The target was an acyl-CoA thioesterase from Gammaproteobacteria, a member of the enzyme class that hydrolyses thioesters of coenzyme A. Its binding site comprised an exposed β-strand edge and a neighbouring helical surface.

Target sequence: MTNEKPFCHLLRVRYGECDAQQVVFNSRYLDYVDVAVTEFTRALWGDYNELLKSGYDNQVVSAKVDWKASARFDDVLAIYVELQRLGNTSYTLGVDIRRRADQLALAEVSMTYVSLDARMMTKIPVPDEMRAALQKGAPGLVVDQAGVNQMGVK

The starting design, a 63-residue minibinder: GFRFENDAARMTIEAREVDGGLRFTATVEFLSDDPAERRRGRRDFLRMLRLFDRELAEALLAS

Co-folded model of the target and the binder:
Amino acid sequence: MTNEKPFCHLLRVRYGECDAQQVVFNSRYLDYVDVAVTEFTRALWGDYNELLKSGYDNQVVSAKVDWKASARFDDVLAIYVELQRLGNTSYTLGVDIRRRADQLALAEVSMTYVSLDARMMTKIPVPDEMRAALQKGAPGLVVDQAGVNQMGVK
Amino acid sequence: GFRFENDAARMTIEAREVDGGLRFTATVEFLSDDPAERRRGRRDFLRMLRLFDRELAEALLAS
């Protein structure tokens, strides 16, 4: 049992993601989720294209987004990803998006996926290896797309 | 709240009172197994969120 934070992806908000008042467009939060979840699953079981070649796929079947506060241009986002629920053929990832500087909660997102046979496009049980990886997660791992750790953060 | 459904997706935006302010929750369920229809559903959901951008920002700033 560990007290480490969940897997975390760091990214910096850019101009093109914001409105005229430098506030992030609400739809952009789903792009941030996609980026963070991609890196989370890469840490768990590798590249998506390799997963497809093995005959397995997954697809988003639902999402829920709760906005709590606004992100702004040049904020660094800390995006935490962890398992919320694991079913037979489905699983839900919780994504907690915070401003890194002060950990202010910005949004909470739940993404529900189904496990699929890639050729038949039919639901299959989550494979045992992937089930075990989801339960373990990647606590303590940080993927730093923002470069804040490279700037000599002590 | 706002609700919208077509063959590709069912979408909602709900508001609720939290600590004297408004908080918004959006949901989407993708209704088709066809990749093209799922892509359309995602695009429609994102478009809905953009229509709500001003209202949500105003609520968050007021709280």
């Amino acid at each position: 049992m560990t007290n480490e934070k969940p897997f975390c992806h760091l990214l910096r908000v850019r101009y093109g993601e914001c409105d005229a008042q430098q506030v992030v467009f609400n739809s952009r939060y789903l792009d941030y989720v996609d980026v963070a979840v991609t890196e989370f699953t890469r840490a768990l079981w590798g590249d998506y294209n390799e997963l497809l070649k093995s005959g397995y796929d997954n697809q988003v079947v639902s999402a829920k987004v709760d906005w709590k506060a606004s992100a702004r241009f040049d904020d660094v986002l800390a995006i935490y990803v962890e398992l919320q629920r694991l079913g037979n053929t489905s699983y839900t990832l919780g994504v907690d998006i915070r401003r890194r500087a002060d950990q202010l909660a910005l949004a909470e997102v739940s993404m529900t996926y189904v496990s699929l046979d890639a050729r038949m496009m039919t639901k299959i049980p989550v494979p045992d290896e992937m089930r075990a990886a989801l339960q373990k997660g990647a606590p303590g791992l940080v993927v730093d797309q923002a470069g804040v750790n490279q700037m000599g953060v002590k | 709240g706002f609700r919208f459904e077509n063959d590709a997706a069912r979408m909602t935006i709900e508001a609720r009172e939290v600590d004297g302010g408004l908080r918004f929750t959006a949901t989407v369920e993708f209704l088709s197994d066809d990749p093209a229809e799922r892509r359309r559903g995602r695009r429609d959901f994102l478009r809905m969120l953009r229509l709500f951008d001003r209202e949500l920002a105003e609520a968050l700033l007021a709280s």

The binder's third strand paired with the target's strand between Val61 and Trp67, while its helix lay across the target's Phe25, Asn26, Ser27 and Leu30. All structures and outcomes described here were model predictions, not experimental results. Each candidate was made from, and compared with, the best design so far, called the parent sequence.

The first candidate carried R38N in the binder's helix, where arginine had hydrogen-bonded to the target's Gln59 and rested against it. The predicted verdict was a gain, and this became the parent sequence. Asn38 still touched Gln59 and formed a hydrogen bond to the target's Val60 backbone, which may have suited this particular arrangement of the helix.

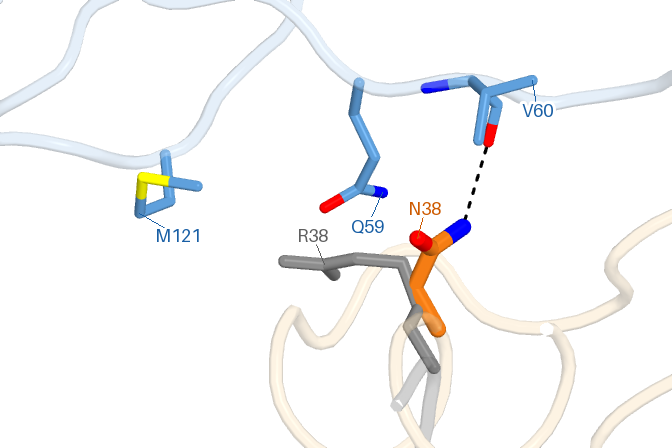
R38N beside the target's Gln59, Val60 and Met121, with the old side chain gray, the new one orange and target residues blue. Each close-up shows one of several predicted models, with close polar atoms joined by dashes; a bond that most other predictions lack is treated as absent in the text.

In A26L/D33H, the binder's Ala26 had paired with the target's Val65 backbone and touched its Trp67, while Asp33, in a loop, had made a backbone hydrogen bond to the target's Gln59. Predicted binding heavily favored the parent sequence. Leu26 kept the pairing and added contact with Val65, but His33 had no stable partner and the binder's Asn38 lost its bond to Val60. Either substitution could have been responsible.

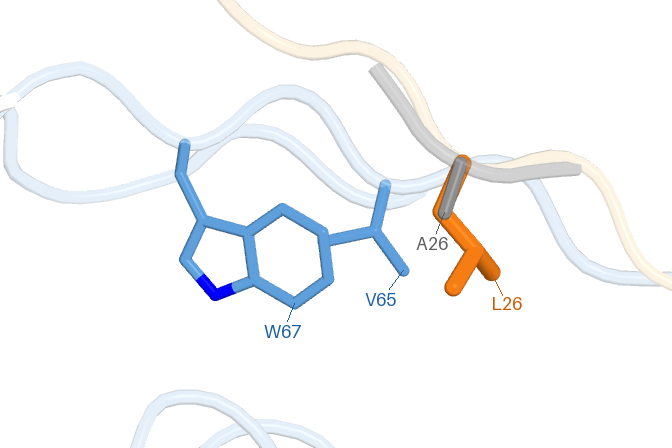
A26L with the target's Val65 and Trp67.

F30M/R42W altered both strand and helix. The binder's Phe30 had paired with the target's Val61 and touched Val60 and Val61; Arg42 had only grazed the target's Leu30, Asp34, Val60 and Met111. Predicted binding improved, and both substitutions entered the parent sequence. Met30 retained the Val61 contacts, while Trp42 settled against the target's Leu30, Val60, Ala63 and Met111. A broad ring plausibly suited this nonpolar patch better than a charged chain, although neither substitution was tested alone.

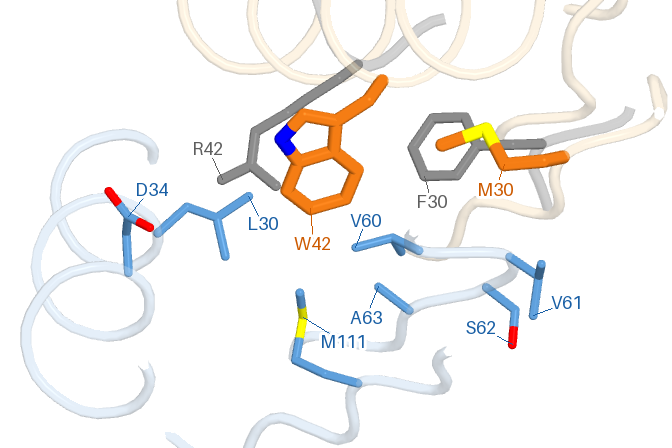
F30M/R42W among the target's Leu30, Asp34, Val60, Val61, Ala63 and Met111.

A26V enlarged the strand alanine that lay against the target's Val65 and Trp67. It was scored as a predicted loss. Valine kept the same contacts, but the binder's Thr27 parted from the target's Lys64, and Trp42 from the target's Leu30. Although valine generally favors strands, its branches may have pushed the surfaces apart.

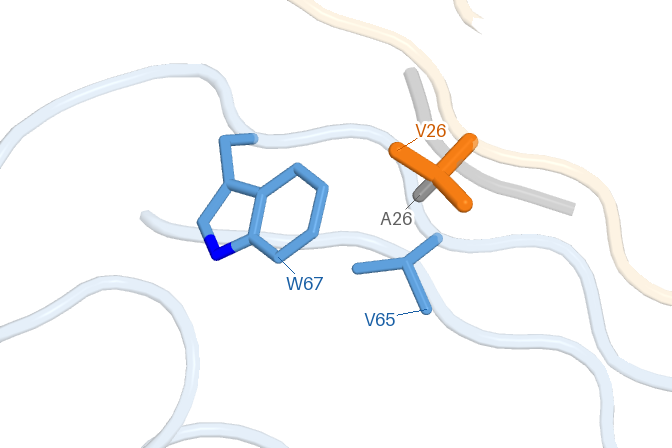
A26V with the target's Val65 and Trp67.

L46D placed a charge in the binder's helix, where leucine had leaned on the target's Leu30. Candidate and parent sequence tied in predicted binding, and leucine stayed. Asp46 gave up that contact and sat near the target's like-charged Asp31. Both effects would ordinarily be unfavorable, so the position probably contributed little.

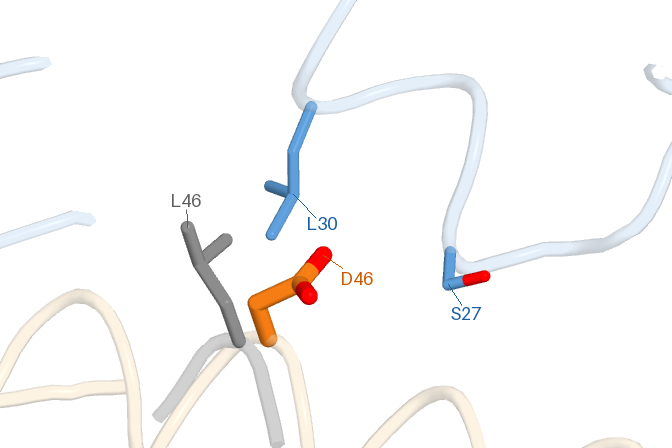
L46D near the target's Ser27 and Leu30.

F52Q replaced a helix phenylalanine that had no persistent contact with the target. Predicted binding remained about the same, and the substitution was not kept. Glutamine found no partner either, consistent with a position outside the main interface.

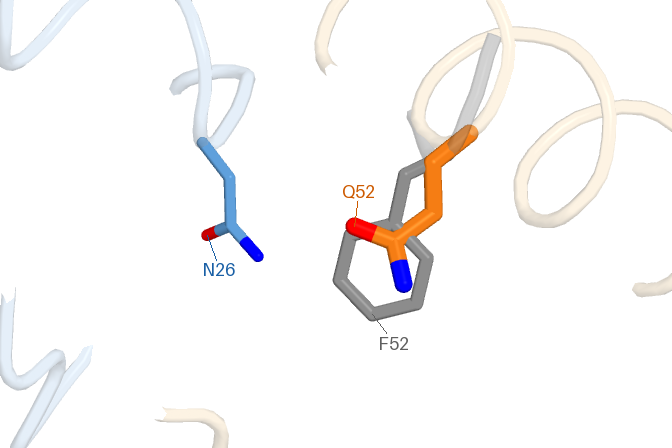
F52Q near the target's Asn26.

W42M exchanged the binder's tryptophan, which spanned the target's Leu30, Val60, Ala63 and Met111, for a slimmer nonpolar residue. The computed verdict was a loss. Met42 reached only Val60. Hydrophobicity alone was apparently insufficient, and the breadth of the indole ring seemed to matter.

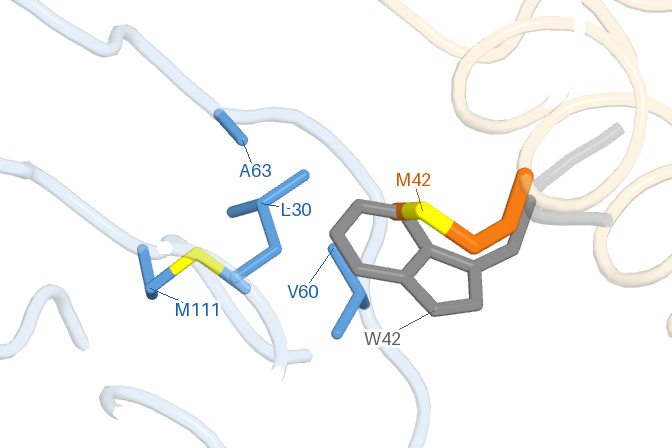
W42M against the target's Leu30, Val60, Ala63 and Met111.

F52E/L61F changed two helix residues: Phe52, which had no lasting target contact, and Leu61, which only brushed the target's Gln21. The predicted advantage lay with the parent sequence. Glu52 touched and hydrogen-bonded to the target's Asn26, while Phe61 engaged nothing. The binder's Phe24 came away from the target's Trp67, and Trp42 from its Leu30. The new bond apparently did not compensate, though the cost could not be assigned to either substitution.

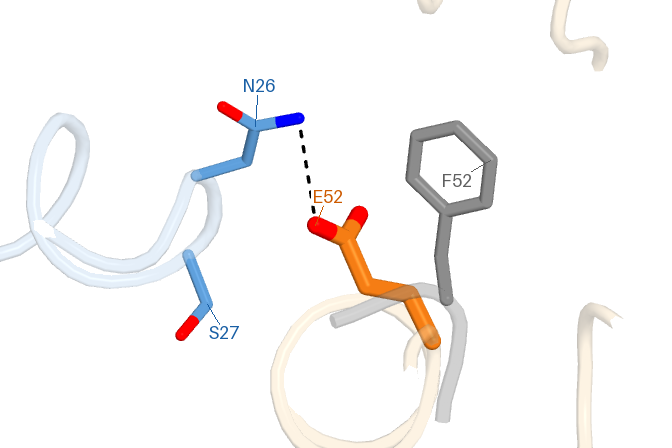
F52E near the target's Asn26 and Ser27.

R23W lay in the binder's pairing strand, where arginine had rested on the target's Lys68 and hydrogen-bonded to its backbone. Relative to the parent sequence, predicted binding deteriorated. Tryptophan preserved both interactions and also reached the target's Trp67, so the contacts did not explain the result.

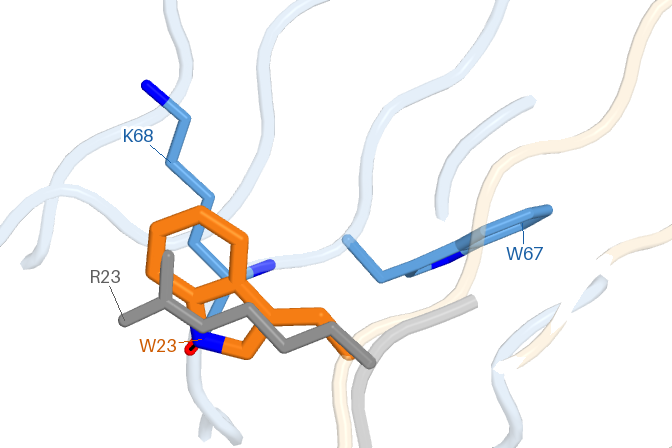
R23W with the target's Trp67 and Lys68.

D53I replaced a helix aspartate that touched the target's Phe25 and Ser27 and hydrogen-bonded to the Asn26 and Ser27 backbone and the Ser27 side chain. The prediction returned a loss. Ile53 merely lay against Asn26. A carboxylate can accept hydrogen bonds from backbone amides and a hydroxyl, and isolutation of these groups from a polar partner was the likely cost.

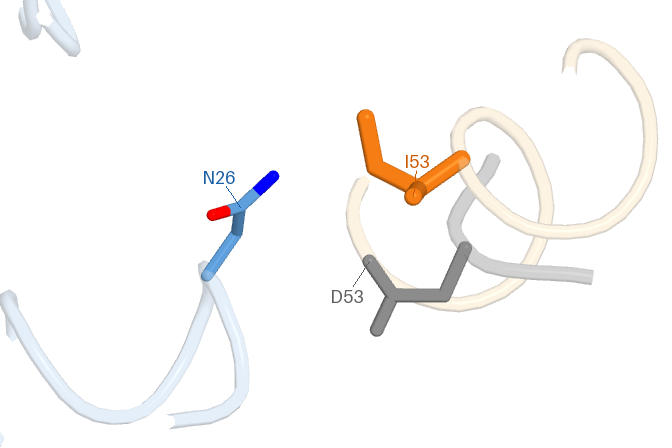
D53I near the target's Asn26, with the old binder laid onto the new pose.

R23Q put a neutral polar residue in place of the arginine that met the target's Lys68. Neither sequence held a clear advantage in predicted binding, and arginine remained. Gln23 reproduced the contact and the backbone hydrogen bond. The charge thus seemed dispensable, with a flexible polar chain better tolerated than a bulky ring.

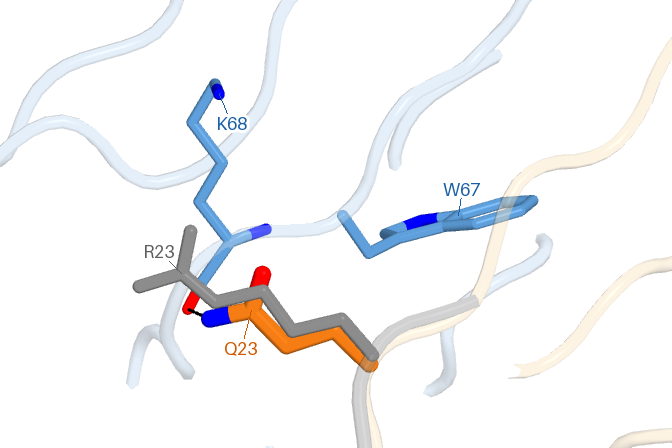
R23Q with the target's Trp67 and Lys68.

A26L/M30A enlarged one strand residue and shortened another. The binder's Ala26 had met the target's Val65 and Trp67, and Met30 its Val61. Predicted binding deteriorated sharply. Both positions kept their backbone pairing, and Leu26 added contact with Val65, but the binder's Val28 lost its side-chain contact with the target's Ala63, and Trp42 and Leu49 left the target's Leu30. Crowding by leucine, common to both candidates containing it, was a plausible cause, though Ala30 may have contributed.

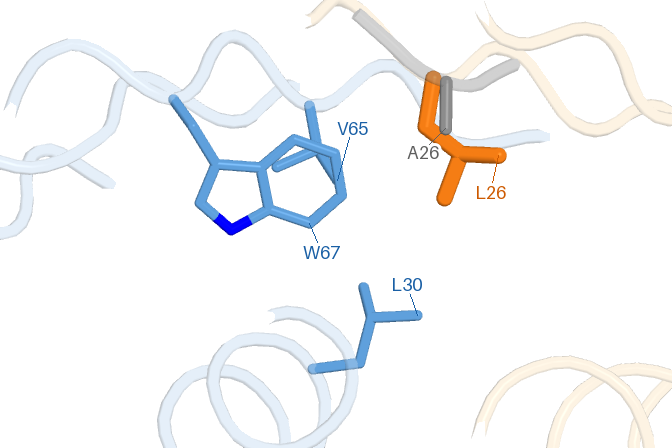
A26L with the target's Leu30, Val65 and Trp67.

A26Y introduced an aromatic ring at the alanine facing the target's Val65 and Trp67. The predicted verdict was a large loss. Tyr26 retained the local contacts, but the binder's Phe24 and Leu49 lost their side-chain contacts with Trp67, and Trp42 lifted from the target's Leu30. As a lone substitution, it strengthened the inference that position 26 had little spare room.

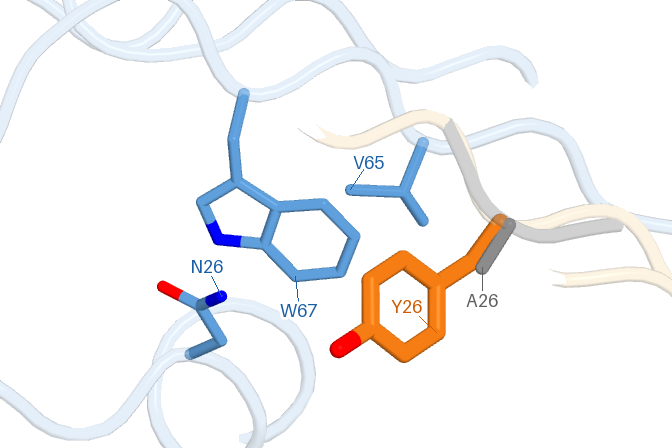
A26Y with the target's Asn26, Val65 and Trp67.

N38R restored the original helix residue. In the current parent sequence, Asn38 only skimmed the target's Gln59 and Val61. The advantage in predicted binding went to the candidate, which became the parent sequence. Arg38 again lay against Gln59 and hydrogen-bonded to it. Asparagine no longer made its Val60 bond once Met30 and Trp42 were present, so the preference here probably depended on the neighbouring residues.

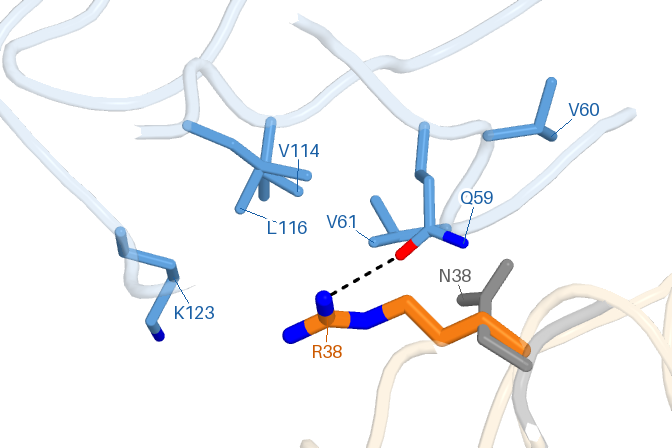
N38R near the target's Gln59, Val60, Val61, Val114, Leu116 and Lys123.

A26V/V28I enlarged two strand residues: Ala26, at the target's Val65 and Trp67, and Val28, which paired with and rested on its Ala63. Predicted binding weakened, and the parent sequence stood. Both kept their partners, but the binder's Trp42 again lost the target's Leu30. The result resembled that of A26V alone, leaving the effect of isoleucine uncertain.

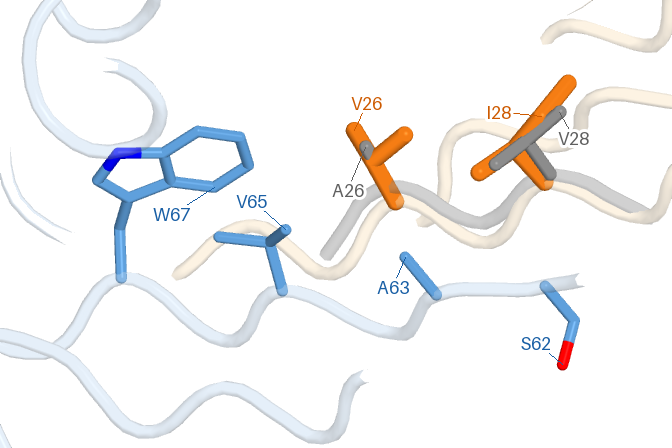
A26V/V28I along the target's Ser62, Ala63, Val65 and Trp67.

L60F changed a residue near the end of the binder's helix that, in this parent sequence, had no stable target contact. The computed verdict was neutral, and leucine was retained. Phenylalanine made no lasting contact either, which probably explained the indifference.

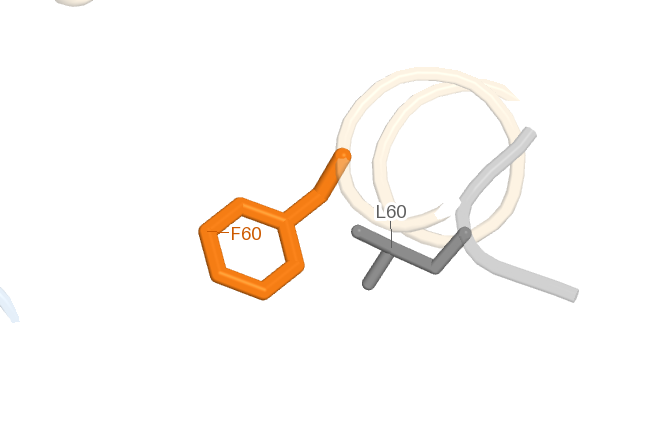
L60F, with the old binder laid onto the new pose and no target residue close enough to be drawn.

The best design overall differed from the start only by F30M/R42W. It was predicted to bind far better than the starting design, with a confidently modelled interface.

Final sequence: GFRFENDAARMTIEAREVDGGLRFTATVEMLSDDPAERRRGWRDFLRMLRLFDRELAEALLAS

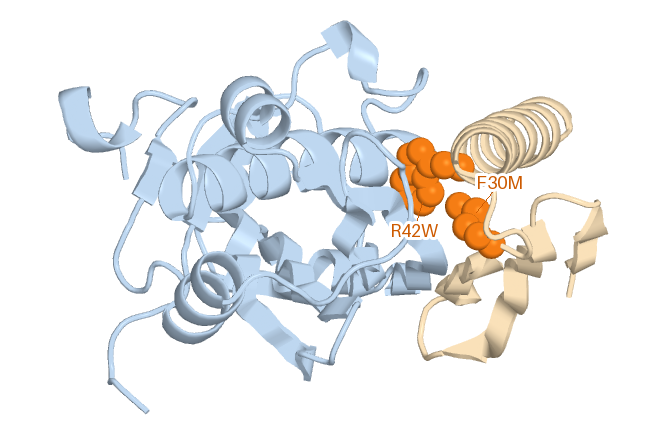
The whole final complex, with the target pale blue, the binder pale orange and the side chains that differ from the start as orange spheres.

The predictions favored a binder whose residues 24, 26, 28 and 30 paired backbone to backbone with the target's Trp67, Val65, Ala63 and Val61. Binder position 26 was best left as alanine, since every candidate with a larger residue there fared worse. On the helix, they favored a broad aromatic side chain at position 42, covering the target's Leu30, Val60, Ala63 and Met111, and a hydrogen-bond acceptor such as aspartate at 53, facing the target's Asn26 and Ser27. With Met30 and Trp42 in place, arginine was preferred at 38, reaching the target's Gln59.

Binder position 23 accepted arginine or glutamine, and single substitutions at 46, 52 and 60 made little predicted difference. The changes to avoid were bulk at 26, tryptophan at 23, a slimmer side chain at 42 and a nonpolar one at 53. Added contacts did not raise predicted binding when they came with a loosening of the packing around the target's Leu30 and Trp67.